Engineer: What surface of the target does this nanobody cover?

Analyst: It sits on IscA, an iron-binding Fe-S cluster assembly protein from Bacillaceae, across strands bearing tyrosines and aliphatic side chains, bordered by a helix and charged loop residues. All the structures and effects here are computed predictions, assessed at the interface rather than measured.

Engineer: The target sequence is: MNITVTETAIATLKNLLAKDETKQSVYVYLAGVGCGGGGTASYSLAPVEQKEGENTIEMDGITFIYDNLMLKHTKNILIDYKPSAYGTEIWLQNFMIKDVK

The starting nanobody, numbered sequentially rather than by an antibody scheme, is: QLQLVESGGGLVQAGGSLRLSCTASGFSPVMGWFRQGPGKEREFVASIIYIRGRTNYADSVKGRFTISRDNAKNTLYLQMNSLKSEDTAVYYCAAGSGGYDSDGSDEDEYDYWGKGTRVTVSS

Predicted structure:
């Protein structure tokens, strides 16, 4: 599993993790797949407490967690953040997570 | 388009057990069981969220019902023990997309529904 994170997403994730010391890892997961073979996988992320035995990768000082189901759909993702036009509020839905390659 | 087919419904005596199955045509991260009794609104029974293996139950079924899934067969199960007459209902399998914080108890979280399987609990 390869995870590439843009400079904007790194900064945003570090600010997000700073808000709750009990959740210092980022869980990246498969949020849905349409059936019928034509469906597109969608991905999401959330700050979480790390659990023993989970797959992890360290990138830019951030621990990312992923599961084996996600590996069946992609081995290479890009994480970006598209902030709102103004304001400093972090919105999880503003993270853009794409299968790359 | 995800397809869901329930089976396993039938007539059972109070105190008995029954296992419902729901075969899905593909993966969904959130699956659940709902039921609609005679003259009642459809209500949440149980949900299973693939992300970290979470399950949730309505208070009325906790300790008696167990939700599980077999990912190799894309099949959702509901084991119903200690059945009561108030468990009489049509049981629906449902599937939807959800985030990490989803608990699966809200019908609006589900995009796909089965046709239902009838369970009748006699006294």

What does Y100N do?

Analyst: It is predicted to diminish binding. Binder Y100 rests against target A46 and V48, a nonpolar patch that a small amide probably covers poorly. The mutant cannot be placed reliably, so its contacts are unknown.

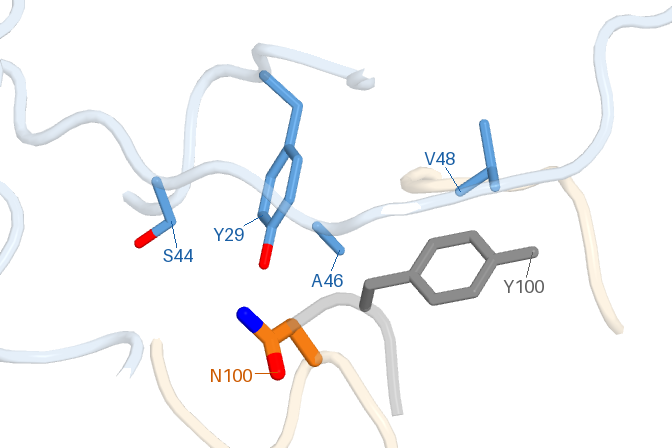
Y100N overlaid on the earlier pose, with the old side chain gray, the new one orange, and target Y29, A46 and V48 blue. Dashes in these pictures mark polar contacts in a single prediction; the text follows the consensus of the predictions, so the two can differ.

Engineer: What about P29S?

Analyst: It scores about level with the start. Serine keeps proline's contact with target A31 and adds hydrogen bonds to its backbone, while binder F27 reaches target G32. These additions bring no clear benefit, and proline stays.

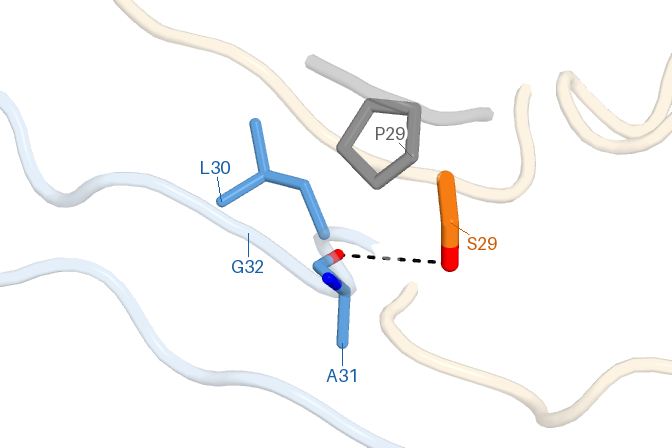
P29S beside target L30, A31 and G32.

Engineer: And I49F?

Analyst: This change is predicted to boost binding, making the mutant the current lead. Isoleucine has no consistent contact, whereas phenylalanine meets target Y29. The larger ring plausibly spans a gap to that aromatic neighbor.

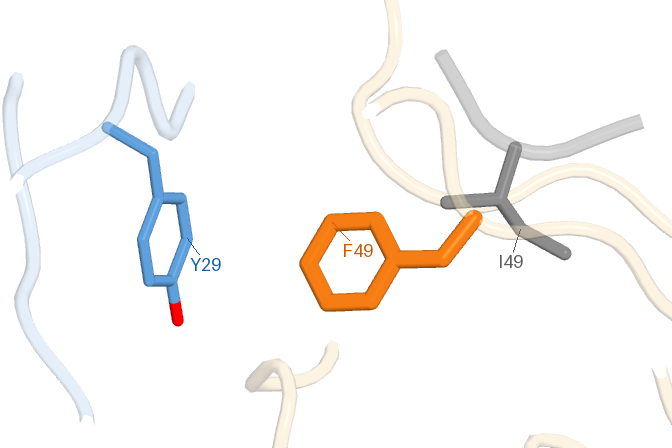
I49F with target Y29.

Engineer: How does I51P fare on top of that?

Analyst: It scores above the current lead and is kept. Both residues lie against target Y27 and Y29. Binder N71 gains contact with target L69, while binder Y100 loses a backbone hydrogen bond to target Y29. Proline may help by holding the loop in a suitable shape.

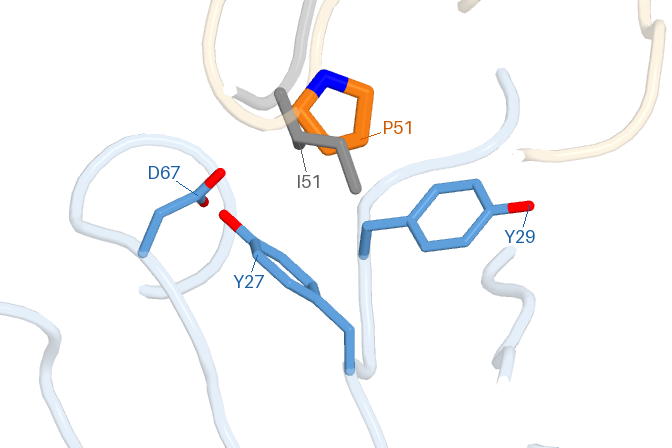
I51P near target Y27, Y29 and D67.

Engineer: What happens with F27Y?

Analyst: Predicted binding diminishes, so phenylalanine stays. Either ring touches target L30, A31, G32, V33 and L69, and tyrosine adds a hydrogen bond to the L30 backbone. However, binder Y50 loses its packing against target Y29 and L30 and its hydrogen bond to target D67. Accommodating the hydroxyl seems to disturb a neighbor.

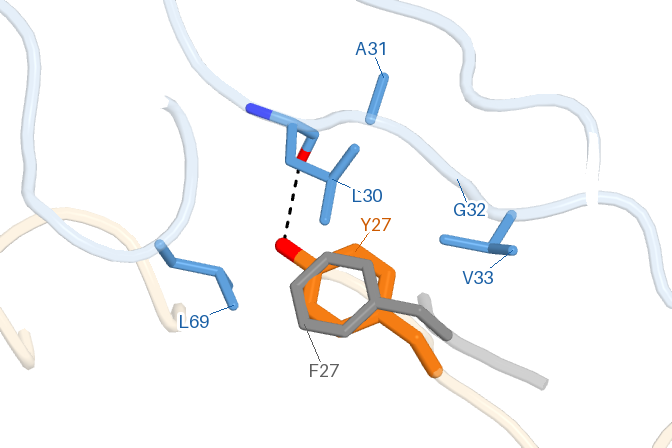
F27Y among target L30, A31, G32, V33 and L69.

Engineer: And R52H?

Analyst: It scores far below the current lead. Arginine lies along target Y27, V48 and K51, hydrogen-bonds to the target's E49 backbone and forms a salt bridge with its E54, despite K51's nearby positive charge. Histidine, shorter and mostly neutral, probably cannot do the same, though its placement is uncertain.

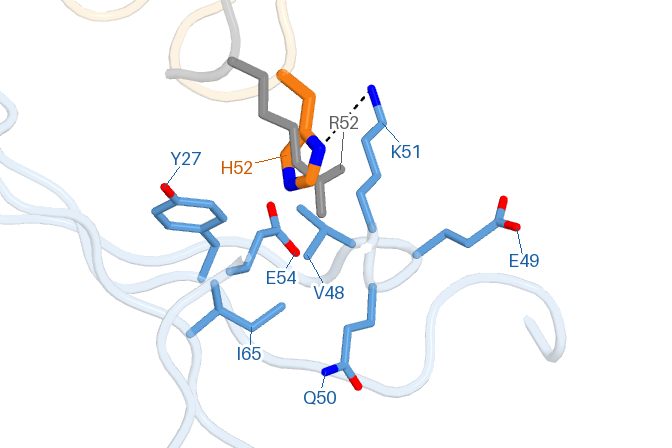
R52H with target Y27, V48, E49, K51 and E54.

Engineer: What about R52E?

Analyst: That is predicted to diminish binding greatly, and arginine stays. No dependable arrangement emerges, but glutamate would forfeit the salt bridge and could repel target E54. Any attraction to target K51 appears insufficient to compensate.

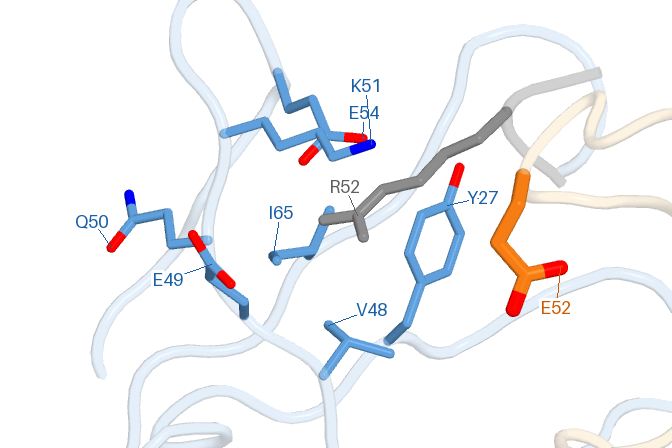
R52E overlaid on the earlier pose, near target Y27, K51 and E54.

Engineer: How does S97K/D101Y do?

Analyst: The pair scores above the current lead, and both changes carry forward. Binder S97 has no lasting contact, and lysine only grazes target A31 and S42. At binder position 101, a salt bridge with target K23 gives way to a tyrosine that leans on that lysine and hydrogen-bonds to the target's P47 backbone. Neither change appears alone, so the credit cannot be divided.

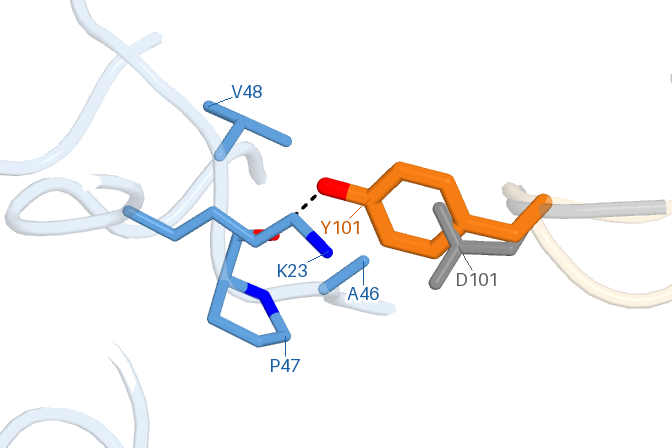
D101Y beside target K23, A46, P47 and V48.

Engineer: What does P29I do?

Analyst: Predicted binding diminishes sharply. Isoleucine keeps the contact with target A31 and adds target Y29, and binder F27 also reaches A31. Yet binder N71, Y100 and Y101 lose their packing against target L69, Y29 and K23, respectively. Since serine is tolerated, the branched bulk may be shifting the nanobody.

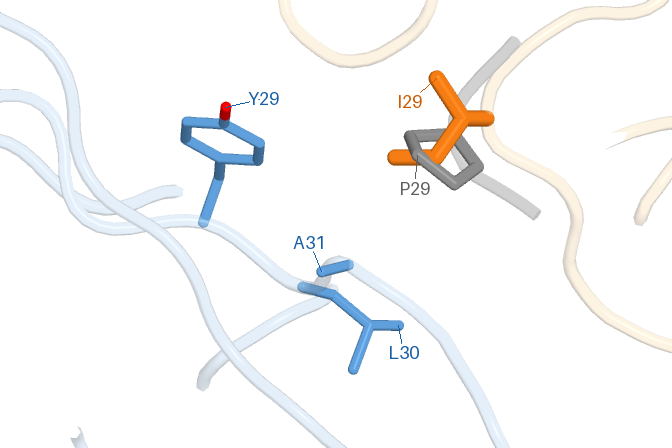
P29I with target Y29, L30 and A31.

Engineer: And G104Y?

Analyst: It is predicted to boost binding and joins the current lead. Neither glycine nor tyrosine consistently touches the target, so the contacts do not explain the gain.

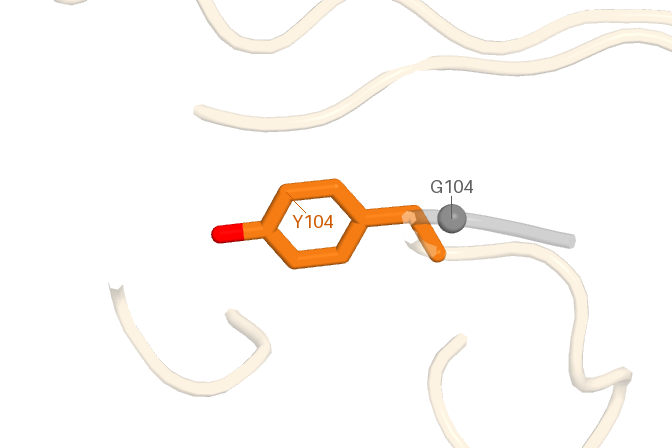
G104Y, with no target residue near enough to draw.

Engineer: What about Y50V/Y100N?

Analyst: This mutant scores far below the current lead. Binder Y50 normally touches target Y29, L30, D67 and L69, hydrogen-bonding to D67 and the L30 backbone, while binder Y100 covers target Y29, A46 and V48. With both rings gone, there is no trustworthy placement. Y100N is unfavorable alone in the starting design, so the valine's share is unclear.

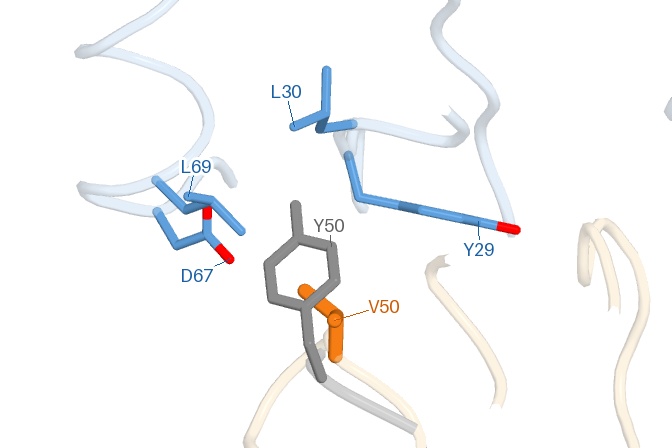
Y50V near target Y29, L30, D67 and L69.

Engineer: And Y50L by itself?

Analyst: It scores below the current lead. Leucine only brushes target L69 and loses tyrosine's hydrogen bonds. Binder N71 also leaves that target leucine, although binder P51 gains a backbone hydrogen bond to target Y27. Hydrophobicity alone seems a poor substitute for a ring with a polar tip.

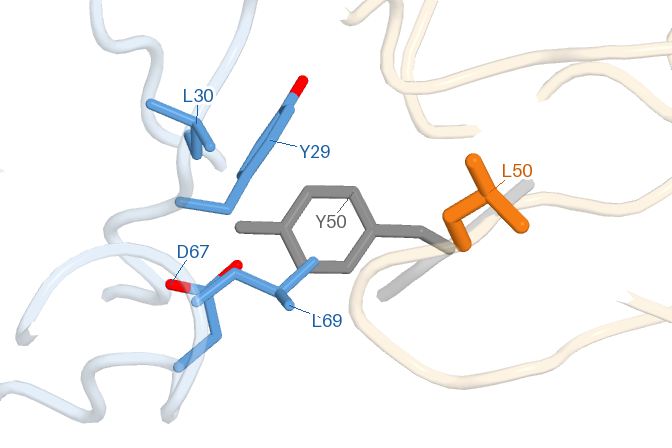
Y50L with target Y29, L30, D67 and L69.

Engineer: How does P29S behave in the current lead?

Analyst: Predicted binding is essentially unchanged, and proline remains. Serine again preserves the contact with target A31 and hydrogen-bonds to its backbone. Those bonds may merely repay the cost of shedding water or losing proline's rigidity.

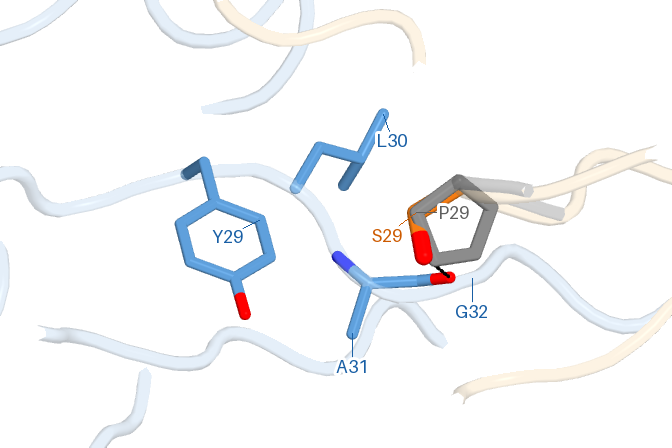
P29S beside target Y29, L30, A31 and G32.

Engineer: What about G26H?

Analyst: It scores about the same and is not adopted. Glycine skims target V33, whereas histidine rests against target C35. Touching this glycine-rich, possibly mobile loop appears to add little.

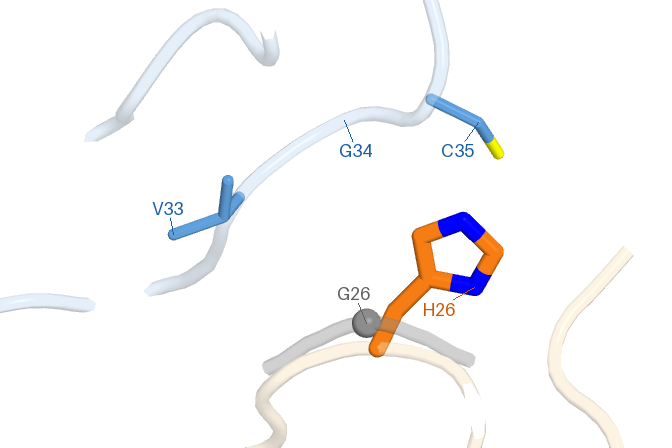
G26H near target V33, G34 and C35.

Engineer: What happens with F27S?

Analyst: It is predicted to diminish binding severely. Serine retains the backbone-to-backbone hydrogen bond with target V33 but loses the ring's packing against target L30, G32, V33 and L69. That suggests nonpolar coverage supplies much of this position's value.

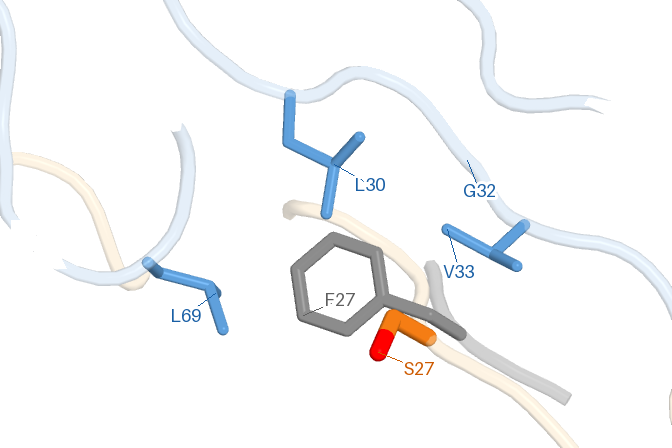
F27S among target L30, G32, V33 and L69.

Engineer: And P51M?

Analyst: The mutant scores far below the current lead. Methionine still touches target Y27 and Y29, but binder Y100 loses its contact with the latter. Isoleucine, proline and methionine all reach the same tyrosines, so proline's advantage probably lies in its compact shape or restricted backbone.

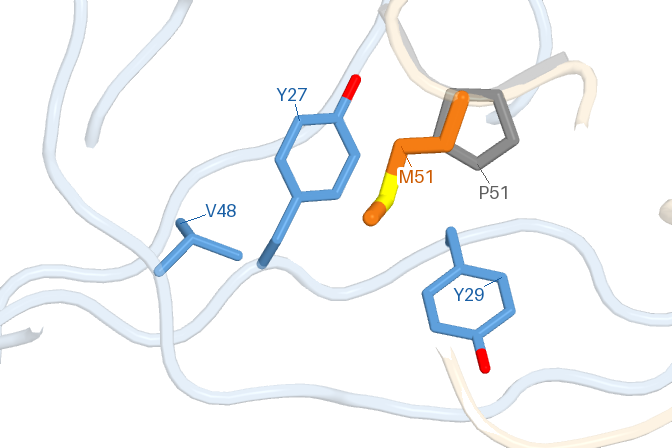
P51M with target Y27, Y29 and V48.

Engineer: How does R52K fare?

Analyst: Predicted binding diminishes greatly. Lysine keeps the salt bridge with target E54 and the contacts with target Y27 and K51, but loses target V48 and the hydrogen bond to the target's E49 backbone. Charge alone appears insufficient: arginine's broad, flat tip can serve several partners at once.

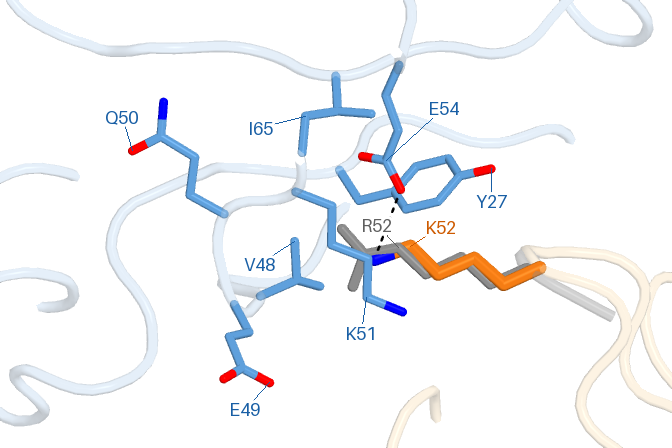
R52K near target Y27, V48, E49, K51 and E54.

Engineer: Which design comes out best overall?

Analyst: The one carrying I49F/I51P/S97K/D101Y/G104Y, which scores far above the start and has a confidently predicted interface. Its sequence is: QLQLVESGGGLVQAGGSLRLSCTASGFSPVMGWFRQGPGKEREFVASIFYPRGRTNYADSVKGRFTISRDNAKNTLYLQMNSLKSEDTAVYYCAAGKGGYYSDYSDEDEYDYWGKGTRVTVSS

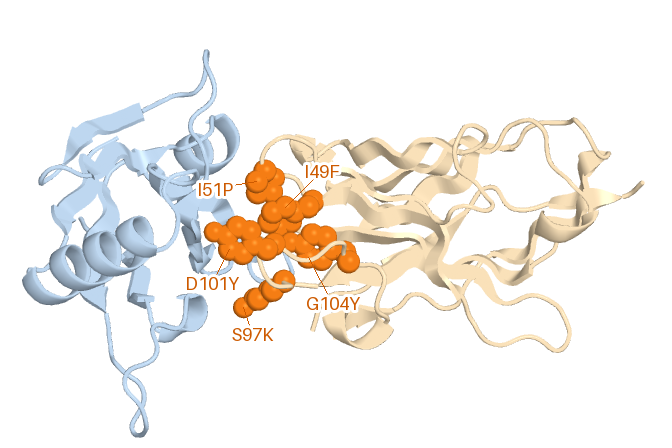
The whole complex, with the target pale blue, the binder pale orange and the side chains of I49F/I51P/S97K/D101Y/G104Y as orange spheres.

Engineer: So what does this target want from a binder?

Analyst: The predictions favor aromatic coverage of its strands, with precisely placed polar groups. Binder F27 supplies a nonpolar ring against target L30, V33 and L69. Binder F49, Y50 and Y100 gather around target Y29, with Y50 also hydrogen-bonding to target D67. Proline is preferred at binder position 51, and arginine at 52, where it links target E54 and the E49 backbone. Binder K97 and Y101 are favored as a pair, and Y104 for reasons unexplained.

They argue against shrinking the rings at binder positions 27, 50 and 100, adding a hydroxyl at 27, putting branched bulk at 29 or methionine at 51, and replacing R52, even with lysine. An extra contact or hydrogen bond is no guarantee of better predicted binding, especially when neighboring residues lose theirs.